# Mutational analysis of a minibinder against a Clostridium nitroreductase

The target is a Clostridium protein annotated as a nitroreductase, and the sequence used here may represent a single domain.

Target sequence: MKINKEIYKKIKREVENDLKNYPYYLISIETPGLGSAIRPDVVINKNLSLSDPVGKSIVDIEYKRALVNAVGFVYDKLDKDSKRIVESSYFRDDLTVGEIREELQIDKNKYYKLKEKAIYKFAMGIGYC

Starting minibinder, 63 residues: SKEEKRKNIEEAIRKLKRAVSLAEKIIEFYEKEGDYESANEIKKQLKELEELLKFYEEKLKNV

Here is the predicted structure of the unmutated complex.
């Protein structure tokens, strides 16, 4: 039980970090004019190096895109209340727990139950478990 | 340096492997739902990810 609890805490921390990064990654890939204007297409090159800024950018962009797709996919399948909780807790940092509970008309137990259920769904959908 | 170059390539491989795993799970999910159009879109990204992964795995051999 304690070992499973520690594994759960590690997974939860990783999921929460990915969720907090999601809006920044989404903006990074949704502004292709700044990046795409410099590199209008993706070309695989044997001479591409990670010490080369272009090579690092391509790998980072593809990684961010894959993560954004996975988080977005799971988010889109959440129920309305769970979406709101995830949005306010991780994507916008704009409401207190009390404020969101009042908006959704749910008690503290329901709030944390929905939040933990959402975290579990993300852990499954992102591949932590 | 040679060691720094190796570390950077290894990190790229780690990121690409995770991205491949993410894409594979989403493809499976879309196919189970019958959304083959969405699944095919992700399959295009998966092919690009796998080509990048192969490129960096080969590059690691030459470091």

The site on the target is largely helical and runs from Ile58 to Lys77, mixing nonpolar, polar and charged side chains. Target Asp18, Ile38 and the segment from Met124 to Tyr128 complete it.

All structures and effects on binding described here come from computation, not experiment. Each candidate carries one or two binder mutations and is compared with the parent, meaning the best design up to that point. The first parent is the starting design, which cannot be placed on the target with confidence.

## 1. A12V and L52F

The first candidate combines A12V in helix 1 with L52F in helix 2 and is expected to be a weaker binder than the parent. Both mutations add nonpolar bulk, one through a branched side chain and the other through an aromatic ring. Neither design has a reliable binding mode, so contacts cannot explain the decline. The parent is retained.

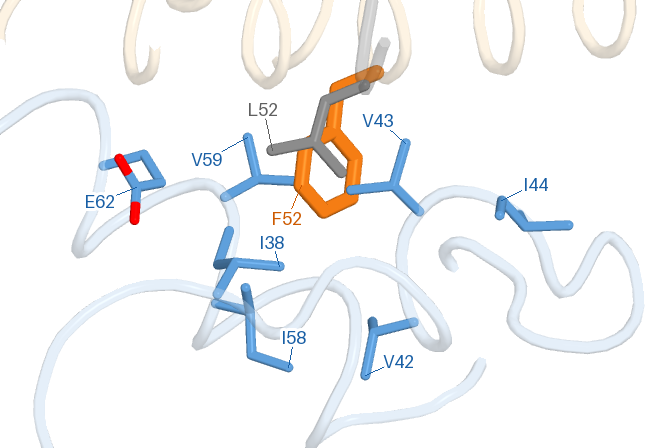
Binder mutation L52F is shown with the old side chain in gray, the new one in orange and target residues, including Ile38, Ile58, Val59 and Glu62, in blue. In every panel, a dashed line is a polar contact in that particular model; the text counts only contacts that most of the models share.

## 2. A19I and E33H

Together, the helix 1 mutations A19I and E33H are predicted to impair binding. Isoleucine enlarges a very small side chain and favors helices less than alanine does, while histidine removes a negative charge. With the binder's placement still uncertain, the loss cannot be traced to either change, and both are dropped.

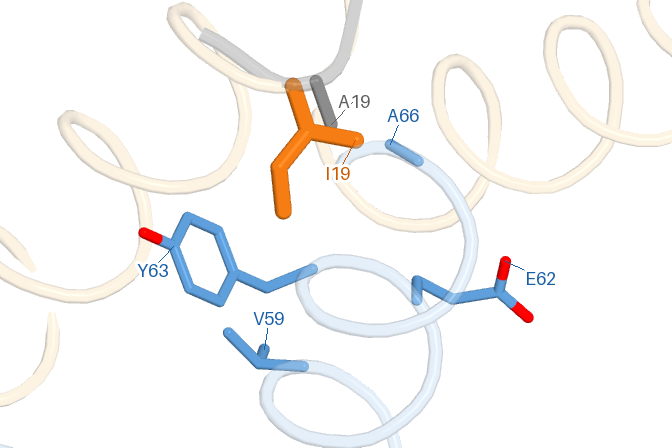
Binder mutation A19I is shown with target Val59, Glu62, Tyr63 and Ala66.

## 3. E33R and Y56F

Pairing E33R in helix 1 with Y56F in helix 2 is also expected to give a weaker binder. The first mutation reverses a charge, and the second removes a hydroxyl group while keeping the ring. There are no dependable contacts to interpret, and the starting design remains the parent.

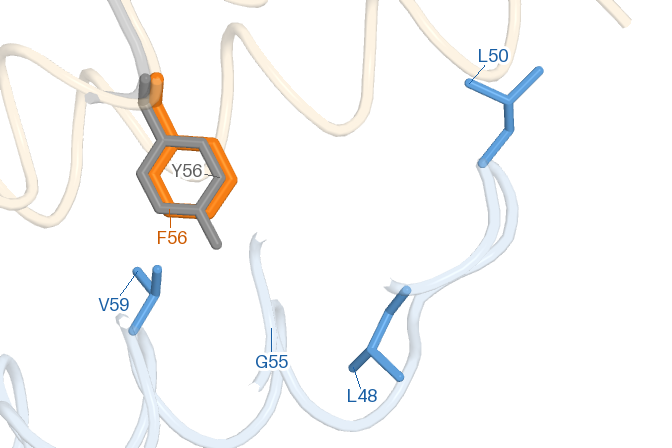
Binder mutation Y56F is shown with target Leu48, Leu50, Gly55 and Val59.

## 4. N8Y and A19L

N8Y and A19L, both in helix 1, are predicted to impair binding and are not kept. Each introduces a larger, more hydrophobic side chain, yet the binder's position remains unresolved. Leucine suits helices well, so poor helix formation is an unlikely general explanation for the results involving position 19.

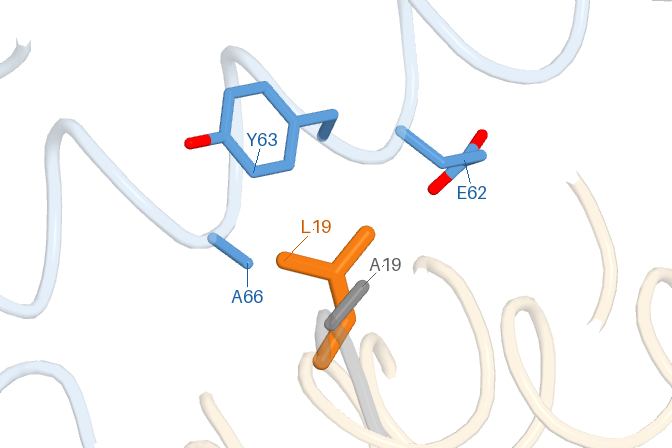
Binder mutation A19L is shown with target Glu62, Tyr63 and Ala66.

## 5. K25L

The single helix 1 mutation K25L leaves predicted binding about the same. Leucine keeps much of the hydrocarbon character of lysine without its charge, which suggests that the charge matters little in this background. The binding mode is still uncertain, and the parent stays in place.

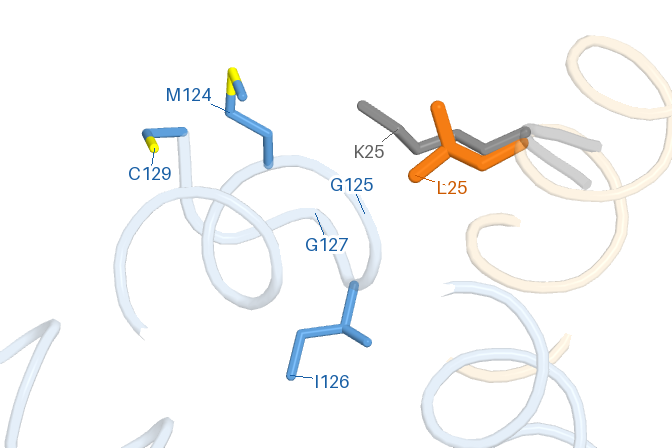
Binder mutation K25L is shown with target Met124, Gly125, Ile126, Gly127 and Cys129.

## 6. A19Q

With A19Q alone, the candidate is expected to be a weaker binder, and it is set aside. Isoleucine, leucine and glutamine at this helix 1 position have now all accompanied a decline, although only glutamine is tested in isolation. A preference for a small side chain would fit all three, but none yields a structure reliable enough to confirm this.

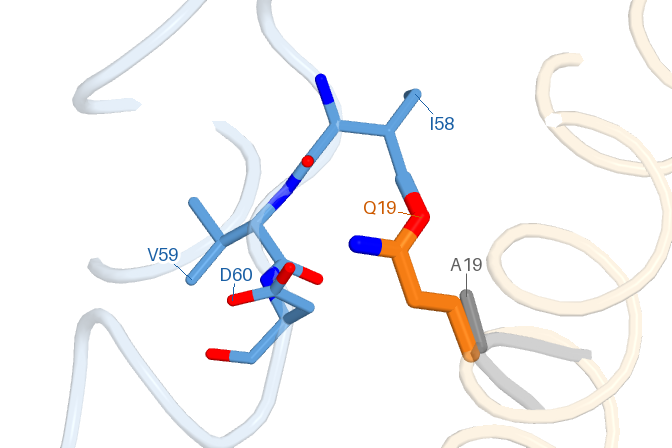
Binder mutation A19Q is shown with target Ile58, Val59 and Asp60, with the parent superimposed on the candidate's pose.

## 7. A12N and F29L

A12N and F29L, which lie far apart along helix 1, are predicted to improve binding. The binder now adopts a well-defined position, with its Asn12 against target Val59 and its Leu29 against target Phe73. Leucine may fit beside that aromatic ring more easily than the larger, more rigid phenylalanine, while asparagine offers more surface than alanine for contact with the valine. Their contributions cannot be separated, and both mutations pass into the new parent.

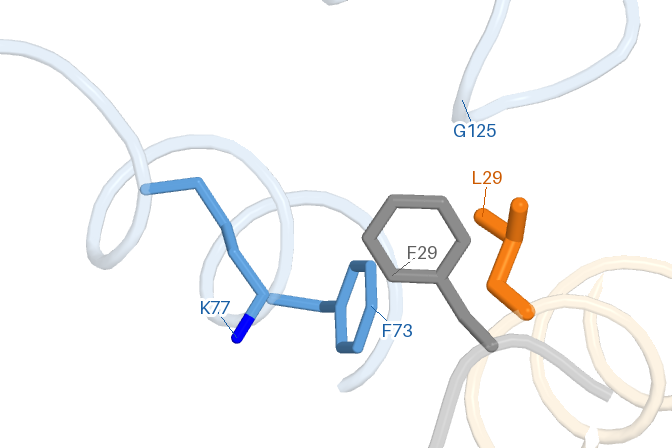
Binder mutation F29L is shown with target Phe73, Lys77 and Gly125.

## 8. K15I and A19G

The candidate carrying K15I and A19G in helix 1 is expected to be a much weaker binder. In the parent, binder Lys15 lies against target Val59 and Tyr63 and forms a salt bridge with target Asp60, while binder Ala19 also contacts that tyrosine. After mutation, the binder can no longer be placed reliably.

Isoleucine cannot form the salt bridge, and glycine both removes the contacting methyl group and tends to destabilize helices. Either change could account for the loss, and neither is carried forward.

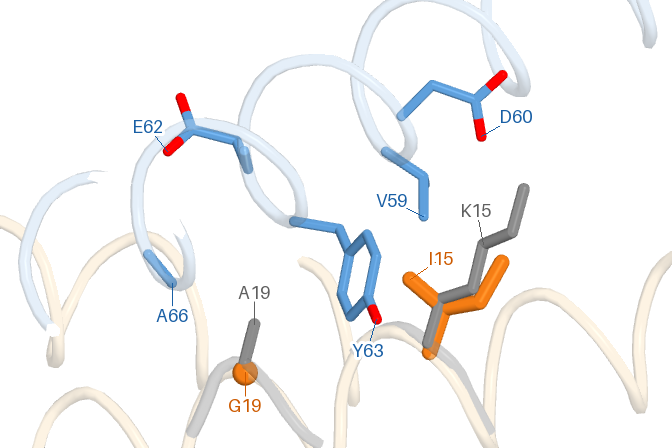
Binder mutations K15I and A19G are overlaid on the parent's pose, with target Val59, Asp60, Glu62, Tyr63 and Ala66.

## 9. K7A

Predicted binding is essentially unchanged by K7A, near the start of helix 1. Neither the lysine nor the alanine makes a persistent contact with the target, so this position appears to lie outside the interface. The mutation is not adopted.

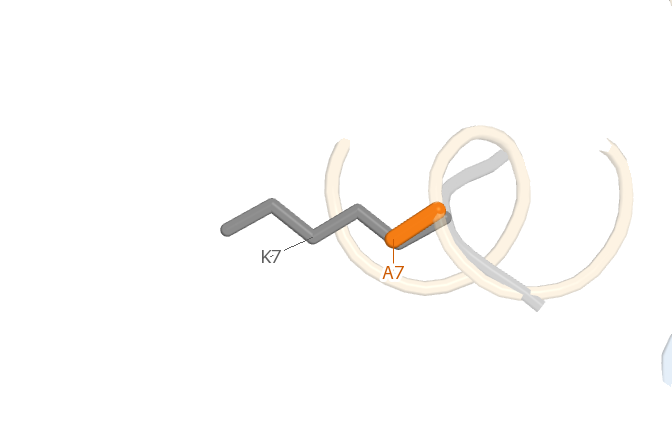
Binder mutation K7A is shown, with no target residue near enough to be drawn.

## 10. I26L

I26L, in helix 1, is predicted to improve binding greatly. Binder Ile26 contacts target Ala70 and Phe73, whereas Leu26 contacts target Asn69 and Phe73. Binder Leu29 also gains a contact with target Gly125, and binder Gln45 loses its hydrogen bond to target Asn69.

Leucine and isoleucine are the same size, but leucine branches one carbon farther from the backbone and is more favorable in a helix. That shape may let this part of helix 1 settle better around target Phe73, outweighing the lost hydrogen bond. This candidate becomes the parent.

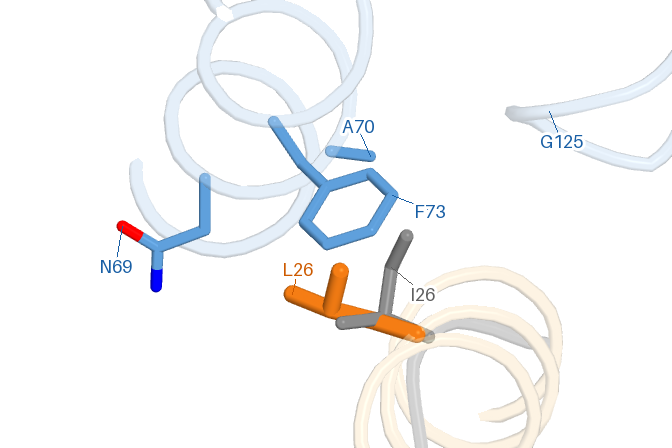
Binder mutation I26L is shown with target Asn69, Ala70, Phe73 and Gly125.

## 11. L16F and E48S

Combining L16F in helix 1 with E48S in helix 2 is predicted to impair binding severely. In the parent, binder Leu16 rests on target Val59, and binder Glu48 only grazes target Ile38. The candidate has no well-defined binding mode. A phenylalanine ring might crowd the surface around the target valine, although losing a helix-favoring glutamate could also contribute. Both mutations are discarded.

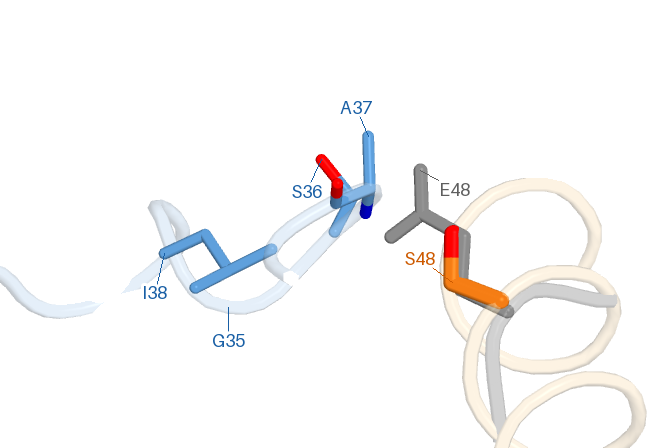
Binder mutation E48S is overlaid on the parent's pose, with target Gly35, Ser36, Ala37 and Ile38.

## 12. I42E and Q45M

With I42E and Q45M in helix 2, the candidate is expected to bind about as well as the parent. Binder position 42 makes only marginal contact with target Asn69, whether as isoleucine or glutamate. At position 45, the glutamine's hydrogen bond to target Glu62 gives way to methionine packing against target Arg65 and Ala66. The two kinds of contact may be of similar value here, and the parent is kept.

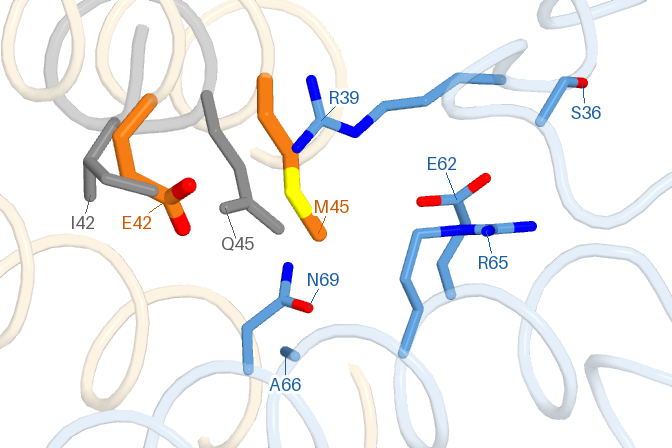
Binder mutations Q45M and I42E are shown with target residues including Glu62, Arg65, Ala66 and Asn69.

## 13. K25I

K25I has no appreciable effect on predicted binding. Binder Lys25 in helix 1 lies against target Gly125, whereas isoleucine only brushes the target segment from Met124 to Gly127. Binder Ala19 loses its contact with target Tyr63, and binder Leu29 its contact with target Gly125, apparently at little cost. As with K25L, the positive charge seems dispensable, but the mutation is not carried forward.

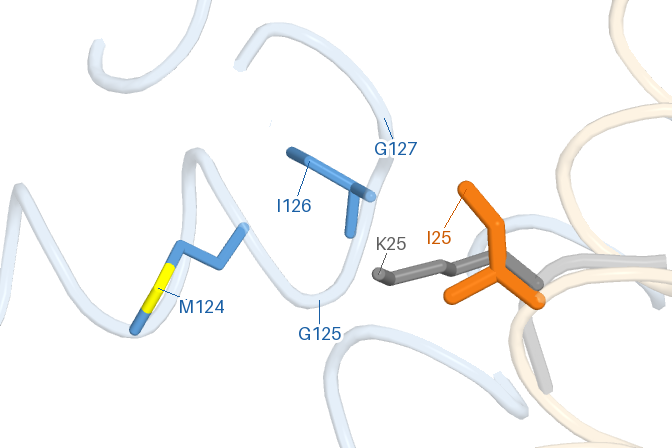
Binder mutation K25I is shown with target Met124, Gly125, Ile126 and Gly127.

## 14. L22V

The helix 1 mutation L22V gives a candidate expected to bind much like the parent. Binder Leu22 reaches target Ala66, Leu67 and Ile126, of which the shorter valine retains only Ala66. Binder Lys25 also loses contact with target Gly125.

Elsewhere, binder Leu26 gains contact with target Ala70, binder Ile42 settles against target Asn69, and binder Gln45 forms a hydrogen bond to the backbone of target Glu62. These adjustments may offset the lost packing. The parent is unchanged.

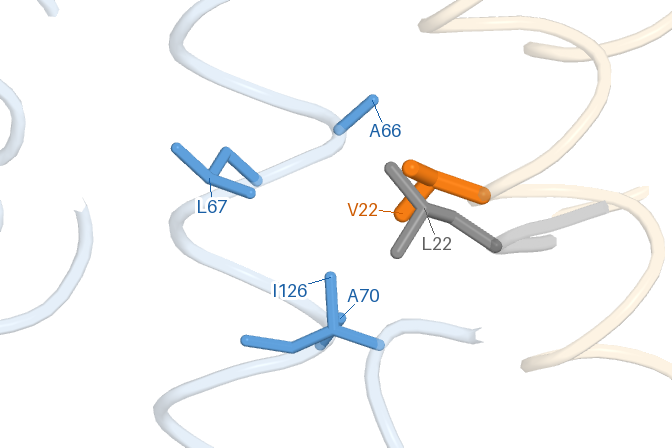
Binder mutation L22V is shown with target Ala66, Leu67, Ala70 and Ile126.

## 15. L29V

Farther along helix 1, L29V is expected to produce a much weaker binder. Binder Leu29 contacts target Phe73 and Gly125, but valine keeps only the phenylalanine contact. Binder Lys25 also separates from target Gly125, while binder Arg18 gains a hydrogen bond to target Tyr63.

Valine may be too short, or branch too near the backbone, to pack well on target Phe73. Losing the contact between position 29 and the target glycine is unlikely to be the whole explanation, since K25I loses it without penalty. Leucine is retained.

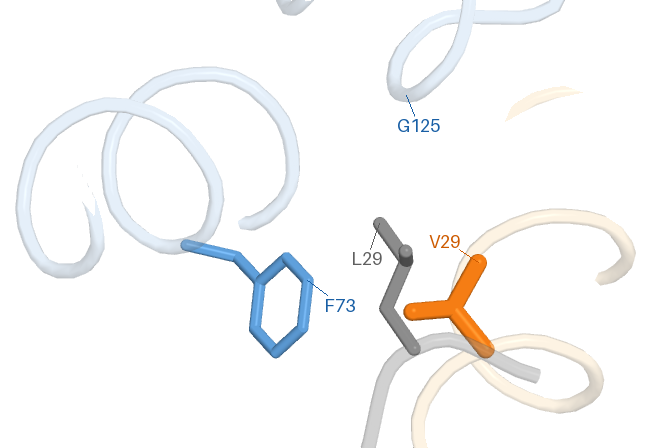
Binder mutation L29V is shown with target Phe73 and Gly125.

## 16. K25I and L49Y

K25I in helix 1, now accompanied by L49Y in helix 2, is predicted to impair binding. Binder Ile25 maintains contact with target Gly125, and binder Tyr49 adds target Ala66 to the leucine's contact with target Glu62. As with K25I alone, binder Ala19 and Leu29 lose contact with target Tyr63 and Gly125, respectively.

Because K25I alone is neutral, L49Y is the likelier cause, at least in this combination. The contacts do not reveal why, though the bulky, partly polar tyrosine may be difficult to accommodate. Neither mutation is kept.

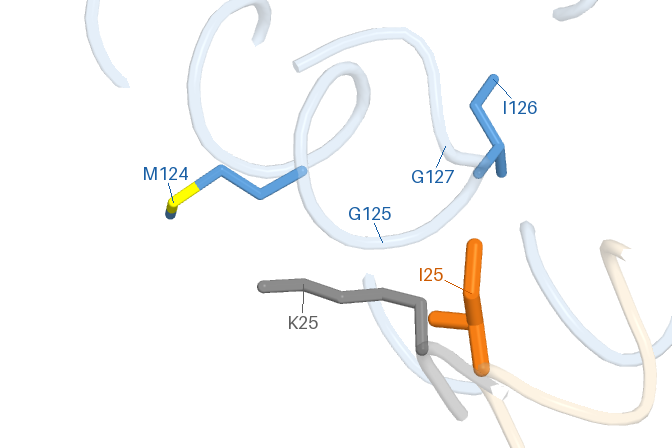
Binder mutation K25I is shown with the target segment from Met124 to Gly127.

## Final design and target preferences

The best design is candidate 10, which carries A12N, I26L and F29L. It is expected to be a much stronger binder than the starting design, and its interface is modelled with confidence.

Final sequence: SKEEKRKNIEENIRKLKRAVSLAEKLIELYEKEGDYESANEIKKQLKELEELLKFYEEKLKNV

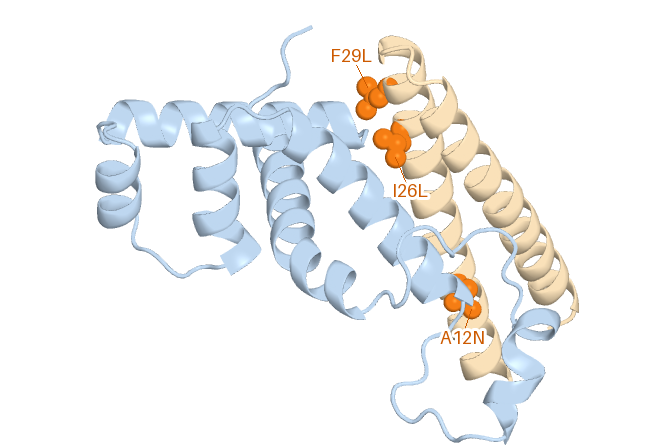
The whole final complex is shown with the target in pale blue, the binder in pale orange and side chains that differ from the start as orange spheres.

The predictions favor an interface carried mainly by binder helix 1. At one end, binder Asn12, Lys15 and Leu16 gather around target Val59, with the lysine also pairing with target Asp60. In the middle, binder Arg18 forms a salt bridge with target Asp18, lies against target Tyr63 and Tyr128, and hydrogen bonds to the latter. The small binder Ala19 meets target Tyr63, and binder Leu22 covers an adjacent nonpolar patch.

At the other end, binder Leu26, Leu29, Tyr30 and Glu33 surround target Phe73, and the glutamate pairs with target Lys77. Single mutations give the clearest guidance here: leucine is strongly favored over isoleucine at position 26 and over valine at position 29. Binder helix 2 adds support, with Gln45 and Leu49 at target Glu62, Leu52 at target Ile58 and Tyr56 at target Val59.

Binder positions 7, 22 and 25 tolerate the substitutions tried, as do 42 and 45 when changed together. The predictions disfavor replacing binder Ala19 and, on the less direct evidence of paired mutations, removing the charge of binder Lys15 or placing aromatic rings at positions 16 and 49. Overall, they favor well-shaped aliphatic side chains flanked by complementary charges over added hydrophobic bulk.